# Minibinder design against a DUF4296 domain-containing protein

The target is a DUF4296 domain-containing protein from the Bacteroidota/Chlorobiota group, and the sequence used may be one domain of it.

Target sequence: MSKVKSQKTVPNLIRDQKSYSFLIFLFFFMFACDKGPPIPEKTFLKIYVDLLIVQDTTTVNNYSIDSVRAIVLSRHNISENQYDEMISYYNSQPEKWIAFFDTATVYVEQLKKEAEKQP

Starting binder, 69 residues: NILDFFESKVDEIEKSPFSKEEKKKIFRSLMKFFLLVVSEAPKSLSGEELKKFDERAQKLKKKIFKNMQ

Structure prediction before any mutation:
């Protein structure tokens, strides 16, 4: 009688109970760990380099910097606001820009090596 | 034009609130990246366009170098 509407799906309940507690904790921890960038730094690096590549490969000089940025951001499903927040994130400390450009140099060197080896 | 992109970034760093010493460090890293990127960009340009690109890139290189001092 006390179990008229009780849910007897014990496997779901056990898995959900442990998973929810652990996942909720991980979710809050990840969310509250720090004010992380709105875009993962590795993703932003690719966007930044992609901006340069598109600028370089555009033979028709009809496109402004703003137009190129809009095209590249749209390809990555990133808003102008998210891009501006990333710029602010890097502007928060000079060490972030230093690390960014050092990493970008390595990344472009890798792209160059890959392009030289592929037909 | 990639030189427009780098010129804009140089101006942004110059106007930033970072200290002069912090800016010098950023410009040192930017110089490495700039030299790598501009070494690749001219390969798609013709002789006259290449000459103009090189002249403009050299001016920007000097500006970055001055900021690294």
């Amino acid at each position: 009688m006390s179990k008229v509407k009780s849910q007897k799906t014990v496997p779901n309940l056990i898995r959900d109970q442990k998973s929810y507690s652990f996942l909720i904790f991980l979710f809050f921890f990840m969310f509250a760990c720090d004010k992380g960038p709105p875009i993962p730094e590795k993703t932003f690096l690719k966007i930044y380099v992609d901006l340069l590549i598109v600028q370089d490969t555009t033979t028709v000089n009809n496109y402004s910097i703003d137009s190129v940025r809009a095209i590249v951001l749209s390809r990555h499903n990133i808003s102008e606001n998210q891009y501006d927040e990333m710029i602010s994130y890097y502007n928060s400390q000079p060490e972030k820009w230093i690390a960014f450009f050092d990493t970008a140099t390595v990344y472009v060197e890798q792209l160059k090596k890959e392009a030289e080896k592929q037909p | 034009n990639i030189l427009d992109f780098f010129e804009s970034k140089v101006d942004e760093i110059e106007k930033s609130p970072f200290s002069k010493e912090e800016k010098k460090k950023i410009f040192r890293s930017l110089m490495k990246f700039f030299l790598l990127v501009v070494s690749e960009a001219p390969k798609s340009l013709s002789g006259e366009e290449l000459k103009k690109f090189d002249e403009r890139a050299q001016k920007l290189k000097k500006k970055i170098f001055k900021n690294m001092q």

The site is mostly helical. Target Y48, L51, L52, P94, W97, I98 and F101 form a largely nonpolar surface, bordered by polar residues such as Q55, D56, D102 and K112. The binder meets it mainly with helices 1 and 2.

All structures and binding verdicts here come from computed predictions, not measurements. Each variant mutates the baseline, the best binder so far, and is compared with it.

## The edges of the contact face

The first variant combines I2V, L36V and A41S. Binder I2 lies against target Q55 and D56, L36 rests on target T105, V108 and E109, and loop residue A41 grazes target D56. In this binder, the three mutations are predicted to boost binding, and the variant becomes the baseline. V2 contacts target L52 and D56, while V36 and S41 keep their predecessors' partners. Shorter side chains may fit these partly polar edges more easily, but no single mutation can take the credit.

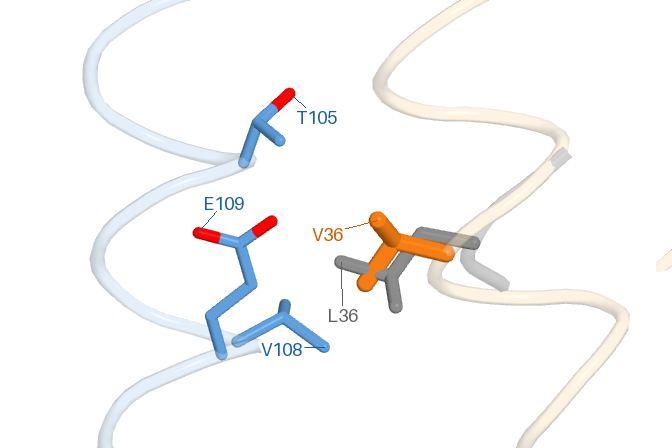
L36V beside target T105, V108 and E109, with the old side chain in gray, the new one in orange and target residues in blue. Each close-up shows one of several predicted models, with close polar atoms joined by dashes; some don't hold up in repeat predictions, and the text doesn't count them.

## Helix 2 around target P94

I26V shortens a helix 2 residue that touches target P94, W97, I98 and F101. Its predicted effect on binding is neutral, so the baseline stands. V26 loses W97 but keeps the other three, and binder V37 picks up target V108. Valine probably covers enough of this nonpolar patch.

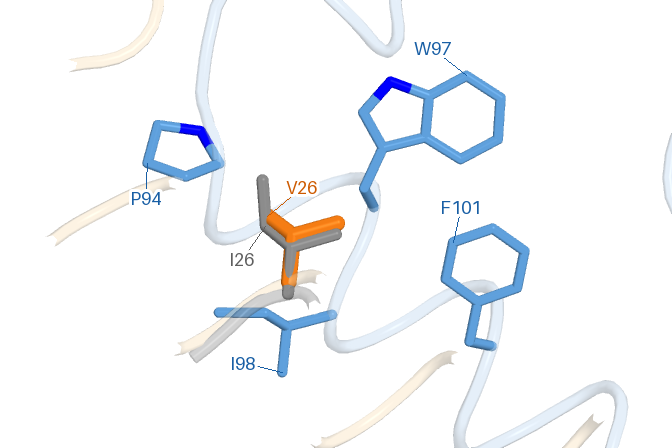
I26V with target P94, W97, I98 and F101.

The next variant carries V2L, E22A and I26T. Binder V2 touches target L52 and D56, E22 leans on target P94, and I26 sits in its nonpolar patch. The modelled binder probably holds the target about as tightly as before, and the mutations are dropped. L2 keeps only L52, A22 still meets P94, and T26 just brushes the patch. Binder N1 also loses a backbone hydrogen bond to target Q55, while F18 gains target S92. The contacts do not explain why this thinner packing costs so little.

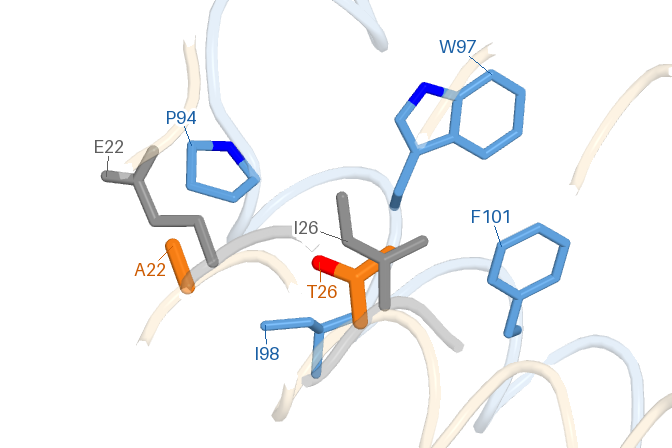
I26T and E22A with target P94, W97, I98 and F101.

E22W puts a large aromatic in place of the glutamate beside target P94. Per the model, binding moves neither up nor down, and E22 stays. W22 reaches target E95 and I98 as well as P94. Elsewhere, binder D4 gains target I65 and V2 loses target L52. Extra surface at this position appears to be worth little.

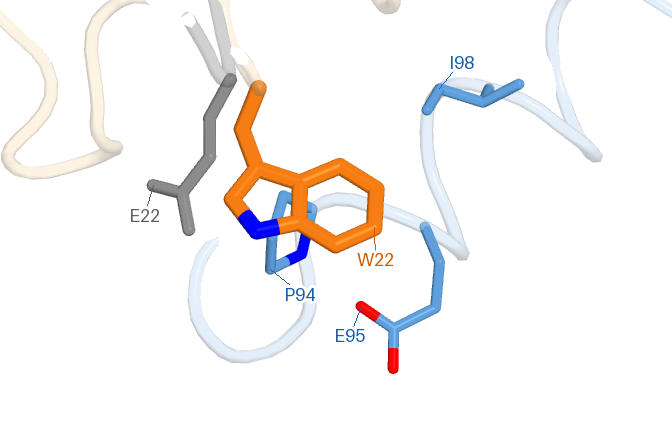
E22W with target P94, E95 and I98.

## The N-terminus and helix 2

N1I, S29R and S41Y come together. Binder N1 hydrogen-bonds to target Q55 through backbone atoms, S29 touches target I98 and hydrogen-bonds to D102, and S41 grazes target D56. The predicted binding verdict is unfavorable, and the baseline is retained. I1 moves to target Y63 and V68, and Y41 brushes target L52 and I53. R29 contacts target I98 and F101 and forms a salt bridge with D102. Binder E22 ends up near target E95, a like charge. Three larger side chains may shift the binder enough to outweigh the salt bridge, though their effects cannot be separated.

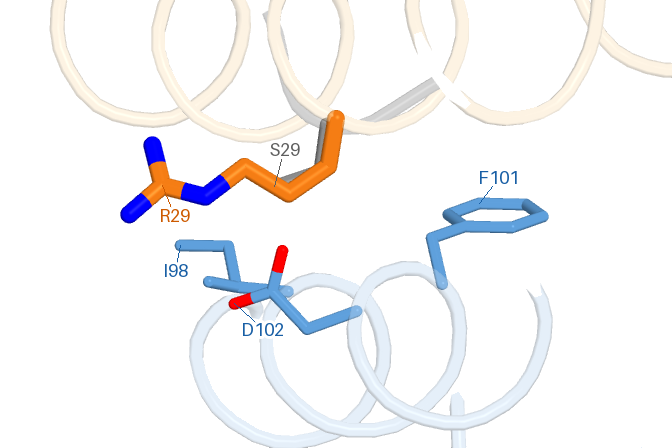
S29R with target I98, F101 and D102.

E22N removes the charge from the residue next to target P94. Once it is introduced, the binder is predicted to be neither tighter nor weaker, so it is not kept. N22 still touches P94, and binder V37 gains target V108. The contact with proline seems not to depend on charge.

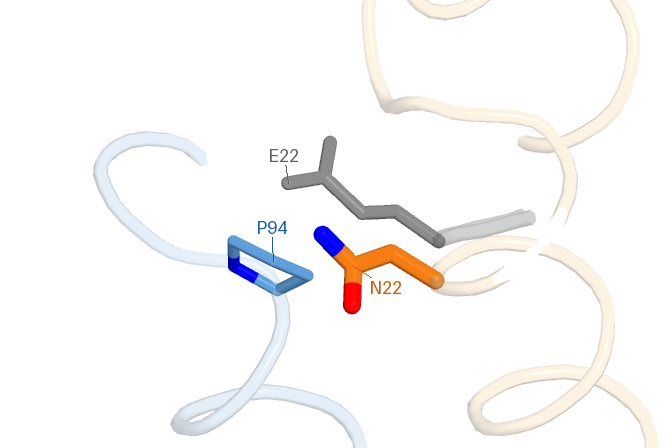
E22N with target P94.

N1S changes the terminal residue that makes backbone hydrogen bonds with target Q55. The mutation boosts predicted binding and joins the baseline. S1 only skims target Q55 and T59, and binder V2 loses target L52, so the contacts do not account for the gain. A small polar residue may simply be easier to accommodate at the chain end.

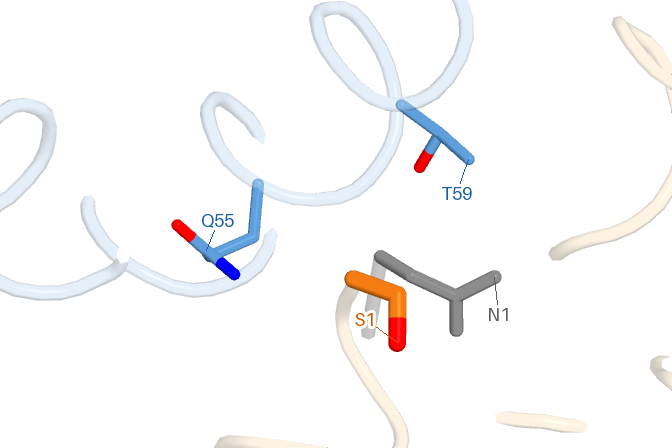
N1S with target Q55 and T59.

Another variant combines S29I, F33M and S41H. Binder S29 touches target I98 and hydrogen-bonds to D102, and S41 grazes target D56. F33 lies against target L52, F101 and A104, with a backbone hydrogen bond to T105. The predicted effect is strongly unfavorable, and the variant is discarded. The model finds no reliable bound arrangement, so there are no new contacts to read. Isoleucine cannot make serine's side-chain hydrogen bond, and methionine replaces a rigid ring with a flexible chain. Either could matter, as could H41.

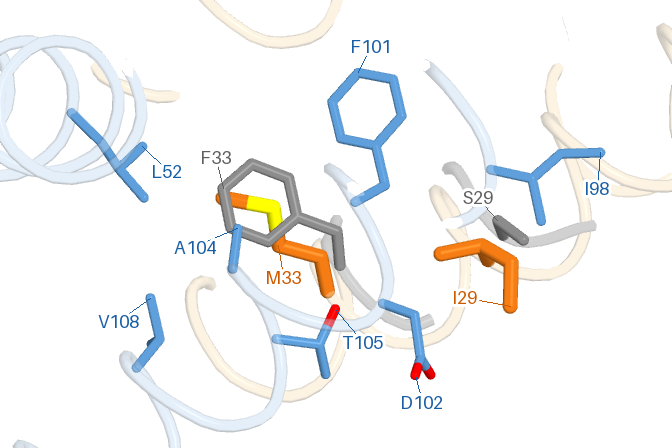
F33M and S29I with target L52, I98, F101, D102, A104, T105 and V108.

K32R alters a helix 2 lysine in marginal contact with target D102 and T105. The prediction leaves the binder holding on about as tightly, and K32 stays. R32 forms a salt bridge with D102, while binder E40 loses its bridge to target K112. The two changes may cancel, or these salt bridges may contribute little.

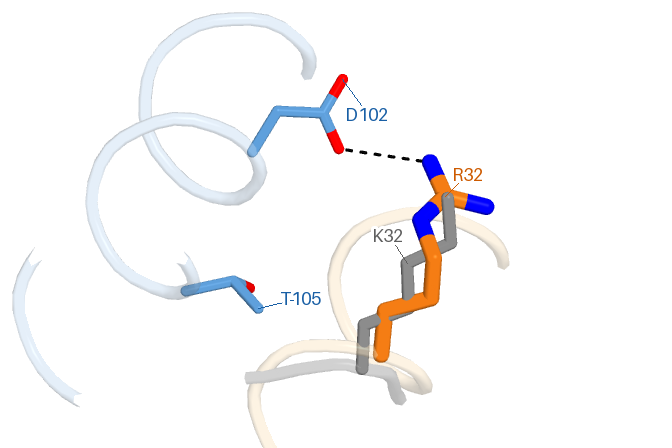
K32R with target D102 and T105.

## Helix 1 and the aromatic patch

F5L, K9L and I26W are tested together. In helix 1, F5 touches target Y48 and L52, and K9 touches target F101. I26 sits against target P94, W97, I98 and F101. Modelled binding moves sharply downward, and none of the three is kept. L5 meets target L51, L52 and I65, and L9 retains F101. W26 loses I98, as does neighboring binder K25, and the salt bridge from binder E40 to target K112 disappears. Tryptophan may be too bulky for a position that accepts smaller residues, but the leucines could share the blame.

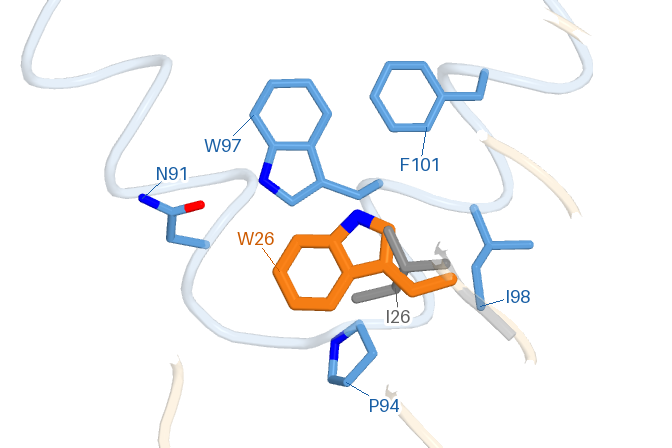
I26W with target N91, P94, W97, I98 and F101.

I26V returns on the current baseline, where the isoleucine still contacts target P94, W97, I98 and F101. The computed binding verdict is neutral, and I26 remains. This time valine keeps all four partners, suggesting that isoleucine's extra carbon is dispensable.

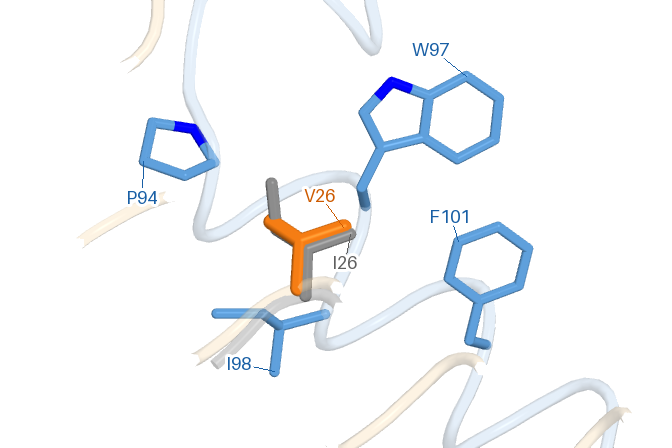
I26V on the N1S baseline, with target P94, W97, I98 and F101.

F5I replaces the ring that rests on target Y48 and L52. With this mutation the binder becomes a tighter one in the prediction, and the variant is the new baseline. I5 contacts target L51, L52 and Q55, and binder V2 regains L52. A compact, branched side chain may let helix 1 settle better against the target's leucines. Whether leucine could do the same is unknown, since F5L appears only alongside other mutations.

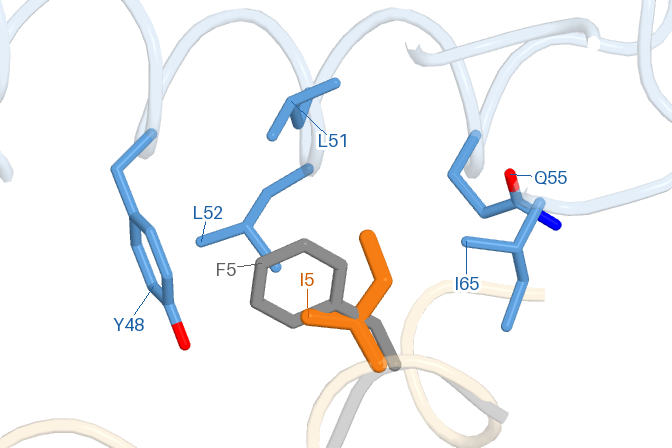
F5I with target Y48, L51, L52, Q55 and I65.

K9Q, I13L and F65E follow as a set. Binder K9 now lies along target Y48, W97 and F101, I13 grazes F101, and F65 in helix 3 has no consistent target contact. The set does not appreciably alter predicted binding and is not adopted. Q9 hydrogen-bonds to Y48 and keeps W97 and F101, L13 reaches W97, and binder E65 makes no lasting contact. Binder I5 adds target Y48 and I65. The new contacts may merely substitute for what the old side chains supply.

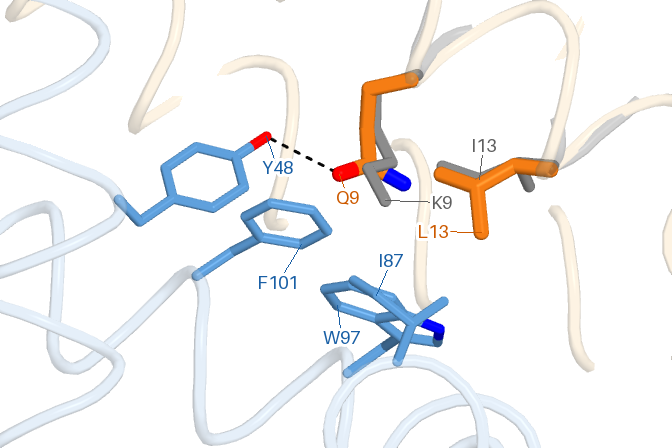
K9Q and I13L with target Y48, I87, W97 and F101.

## Helix 3 and the interface rim

K52N changes a binder helix 3 residue with no lasting target contact. Its computed effect on binding is neutral, and the baseline holds. N52 likewise stays off the interface, which probably explains the result, although binder P42 gains target D56.

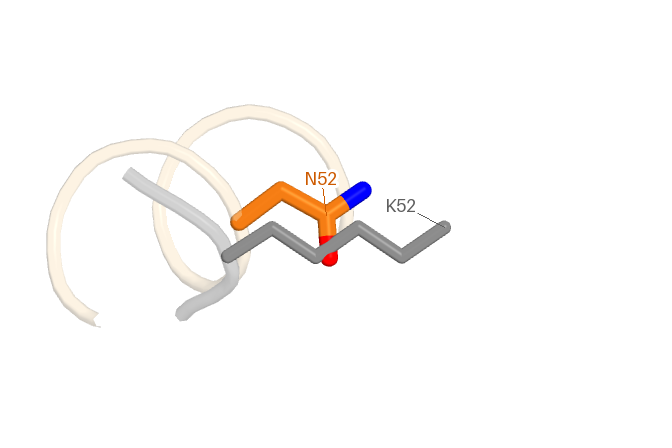
K52N, with no target residue near enough to be drawn.

K9Q is then tested alone, replacing the lysine against target Y48, W97 and F101. The binder is expected to bind about as tightly, so K9 stays. Q9 again hydrogen-bonds to Y48 and touches the other two rings. The position appears to need no positive charge, and the hydrogen bond may only repay the cost of taking the amide out of water.

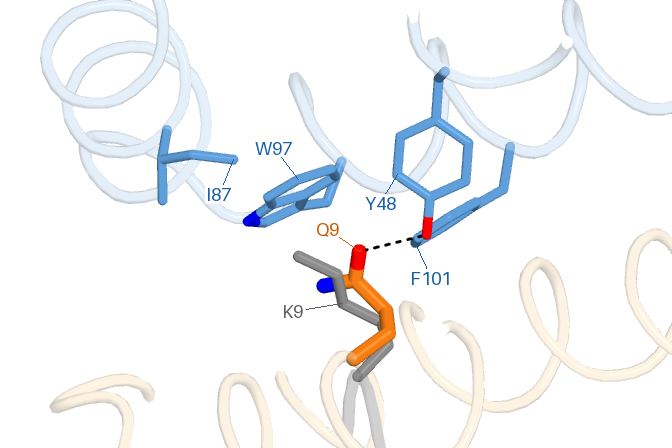
K9Q with target Y48, I87, W97 and F101.

S8P, E12M and I26V make up the next variant. Binder S8 has no steady partner, E12 brushes target I87 and N91, and I26 occupies its usual patch. Per the model, binding shifts in neither direction, and the baseline is unchanged. P8 stays off the target, M12 contacts target N91 and W97, and V26 keeps its partners. Binder I5 and I13 gain contacts while D4, K25 and V37 lose some, so the changes may balance. Proline usually strains a helix, and this result does not show that it is harmless to folding.

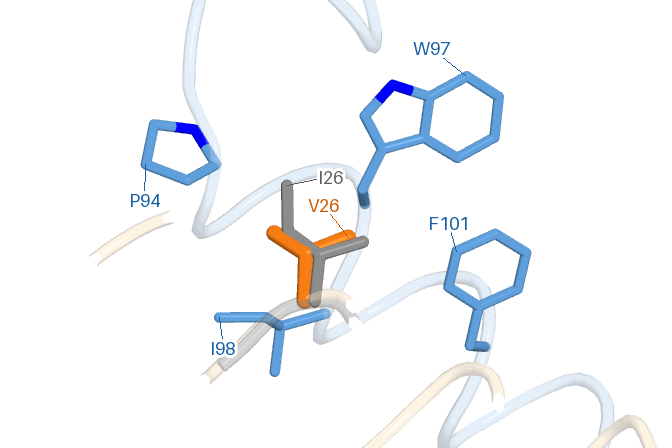
I26V with target P94, W97, I98 and F101, in the variant that also carries S8P and E12M.

E40Q neutralizes a loop residue that touches target K112, without a salt bridge in this baseline. The predicted verdict on binding is neutral, and E40 is retained. Q40 keeps the contact, so charge pairing here seems unimportant.

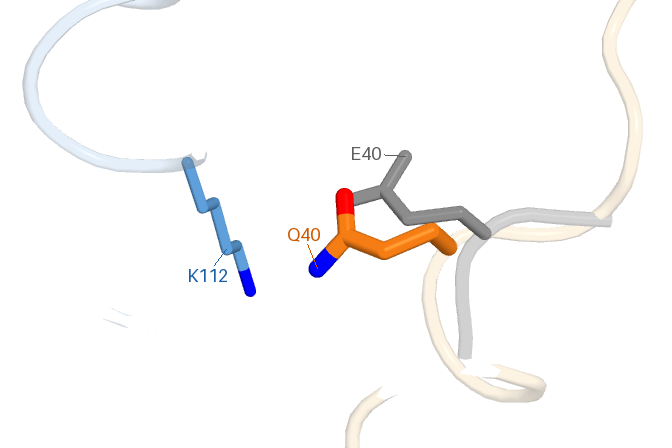
E40Q with target K112.

E22D shortens the acidic side chain beside target P94. In the model, the binder becomes neither tighter nor weaker, and the baseline stands. D22 still touches P94, as does every residue tried here, which suggests an undemanding position.

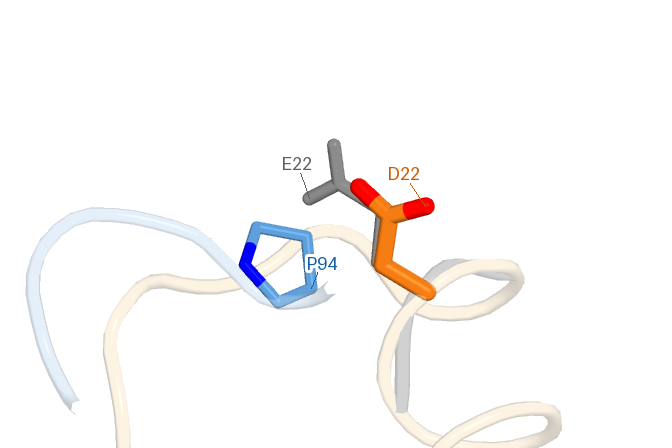
E22D with target P94.

## The resulting complex

The best design is the F5I variant, which carries N1S, I2V, F5I, L36V and A41S. It is predicted to bind far better than the starting binder, with a confidently modelled interface. In this model S1 makes a backbone hydrogen bond with target N61.

Final sequence: SVLDIFESKVDEIEKSPFSKEEKKKIFRSLMKFFLVVVSESPKSLSGEELKKFDERAQKLKKKIFKNMQ

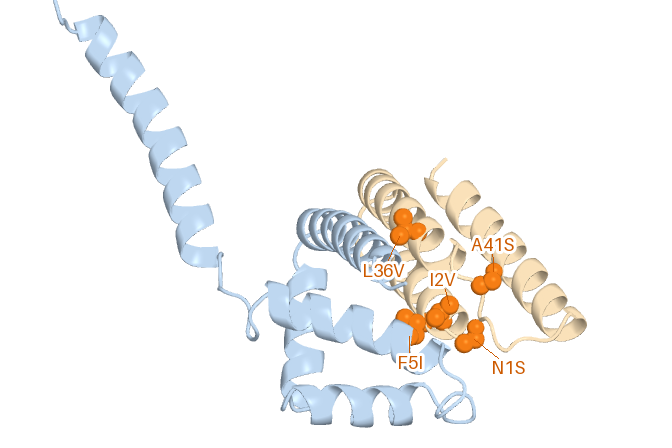
The whole final complex, with the target in pale blue, the binder in pale orange and side chains that differ from the start as orange spheres.

## What the target wants

The predictions favor a nonpolar binder face with modestly sized side chains at several positions. Binder V2, I5 and F6 gather around target L52, while I26, L30 and F33 cover target F101 and its neighbors. V36 and V37 extend the face to target V108, and F18 rests beside target P94. The clearest single preferences are isoleucine over phenylalanine at position 5 and serine over asparagine at position 1. V2, V36 and S41 are supported only as a group, and F6, F18, L30 and V37 are never mutated.

Position 26 accepts isoleucine or valine, and position 9 lysine or glutamine. S29, which hydrogen-bonds to target D102, and aromatic F33 are best retained, although the evidence comes only from combined mutations. On similar evidence, the predictions argue against tryptophan at 26 and bulky residues at 1, 29 and 41. The substitutions tried at binder positions 22, 32, 40 and 52 make little predicted difference, and an added salt bridge or hydrogen bond does not by itself signal a better design.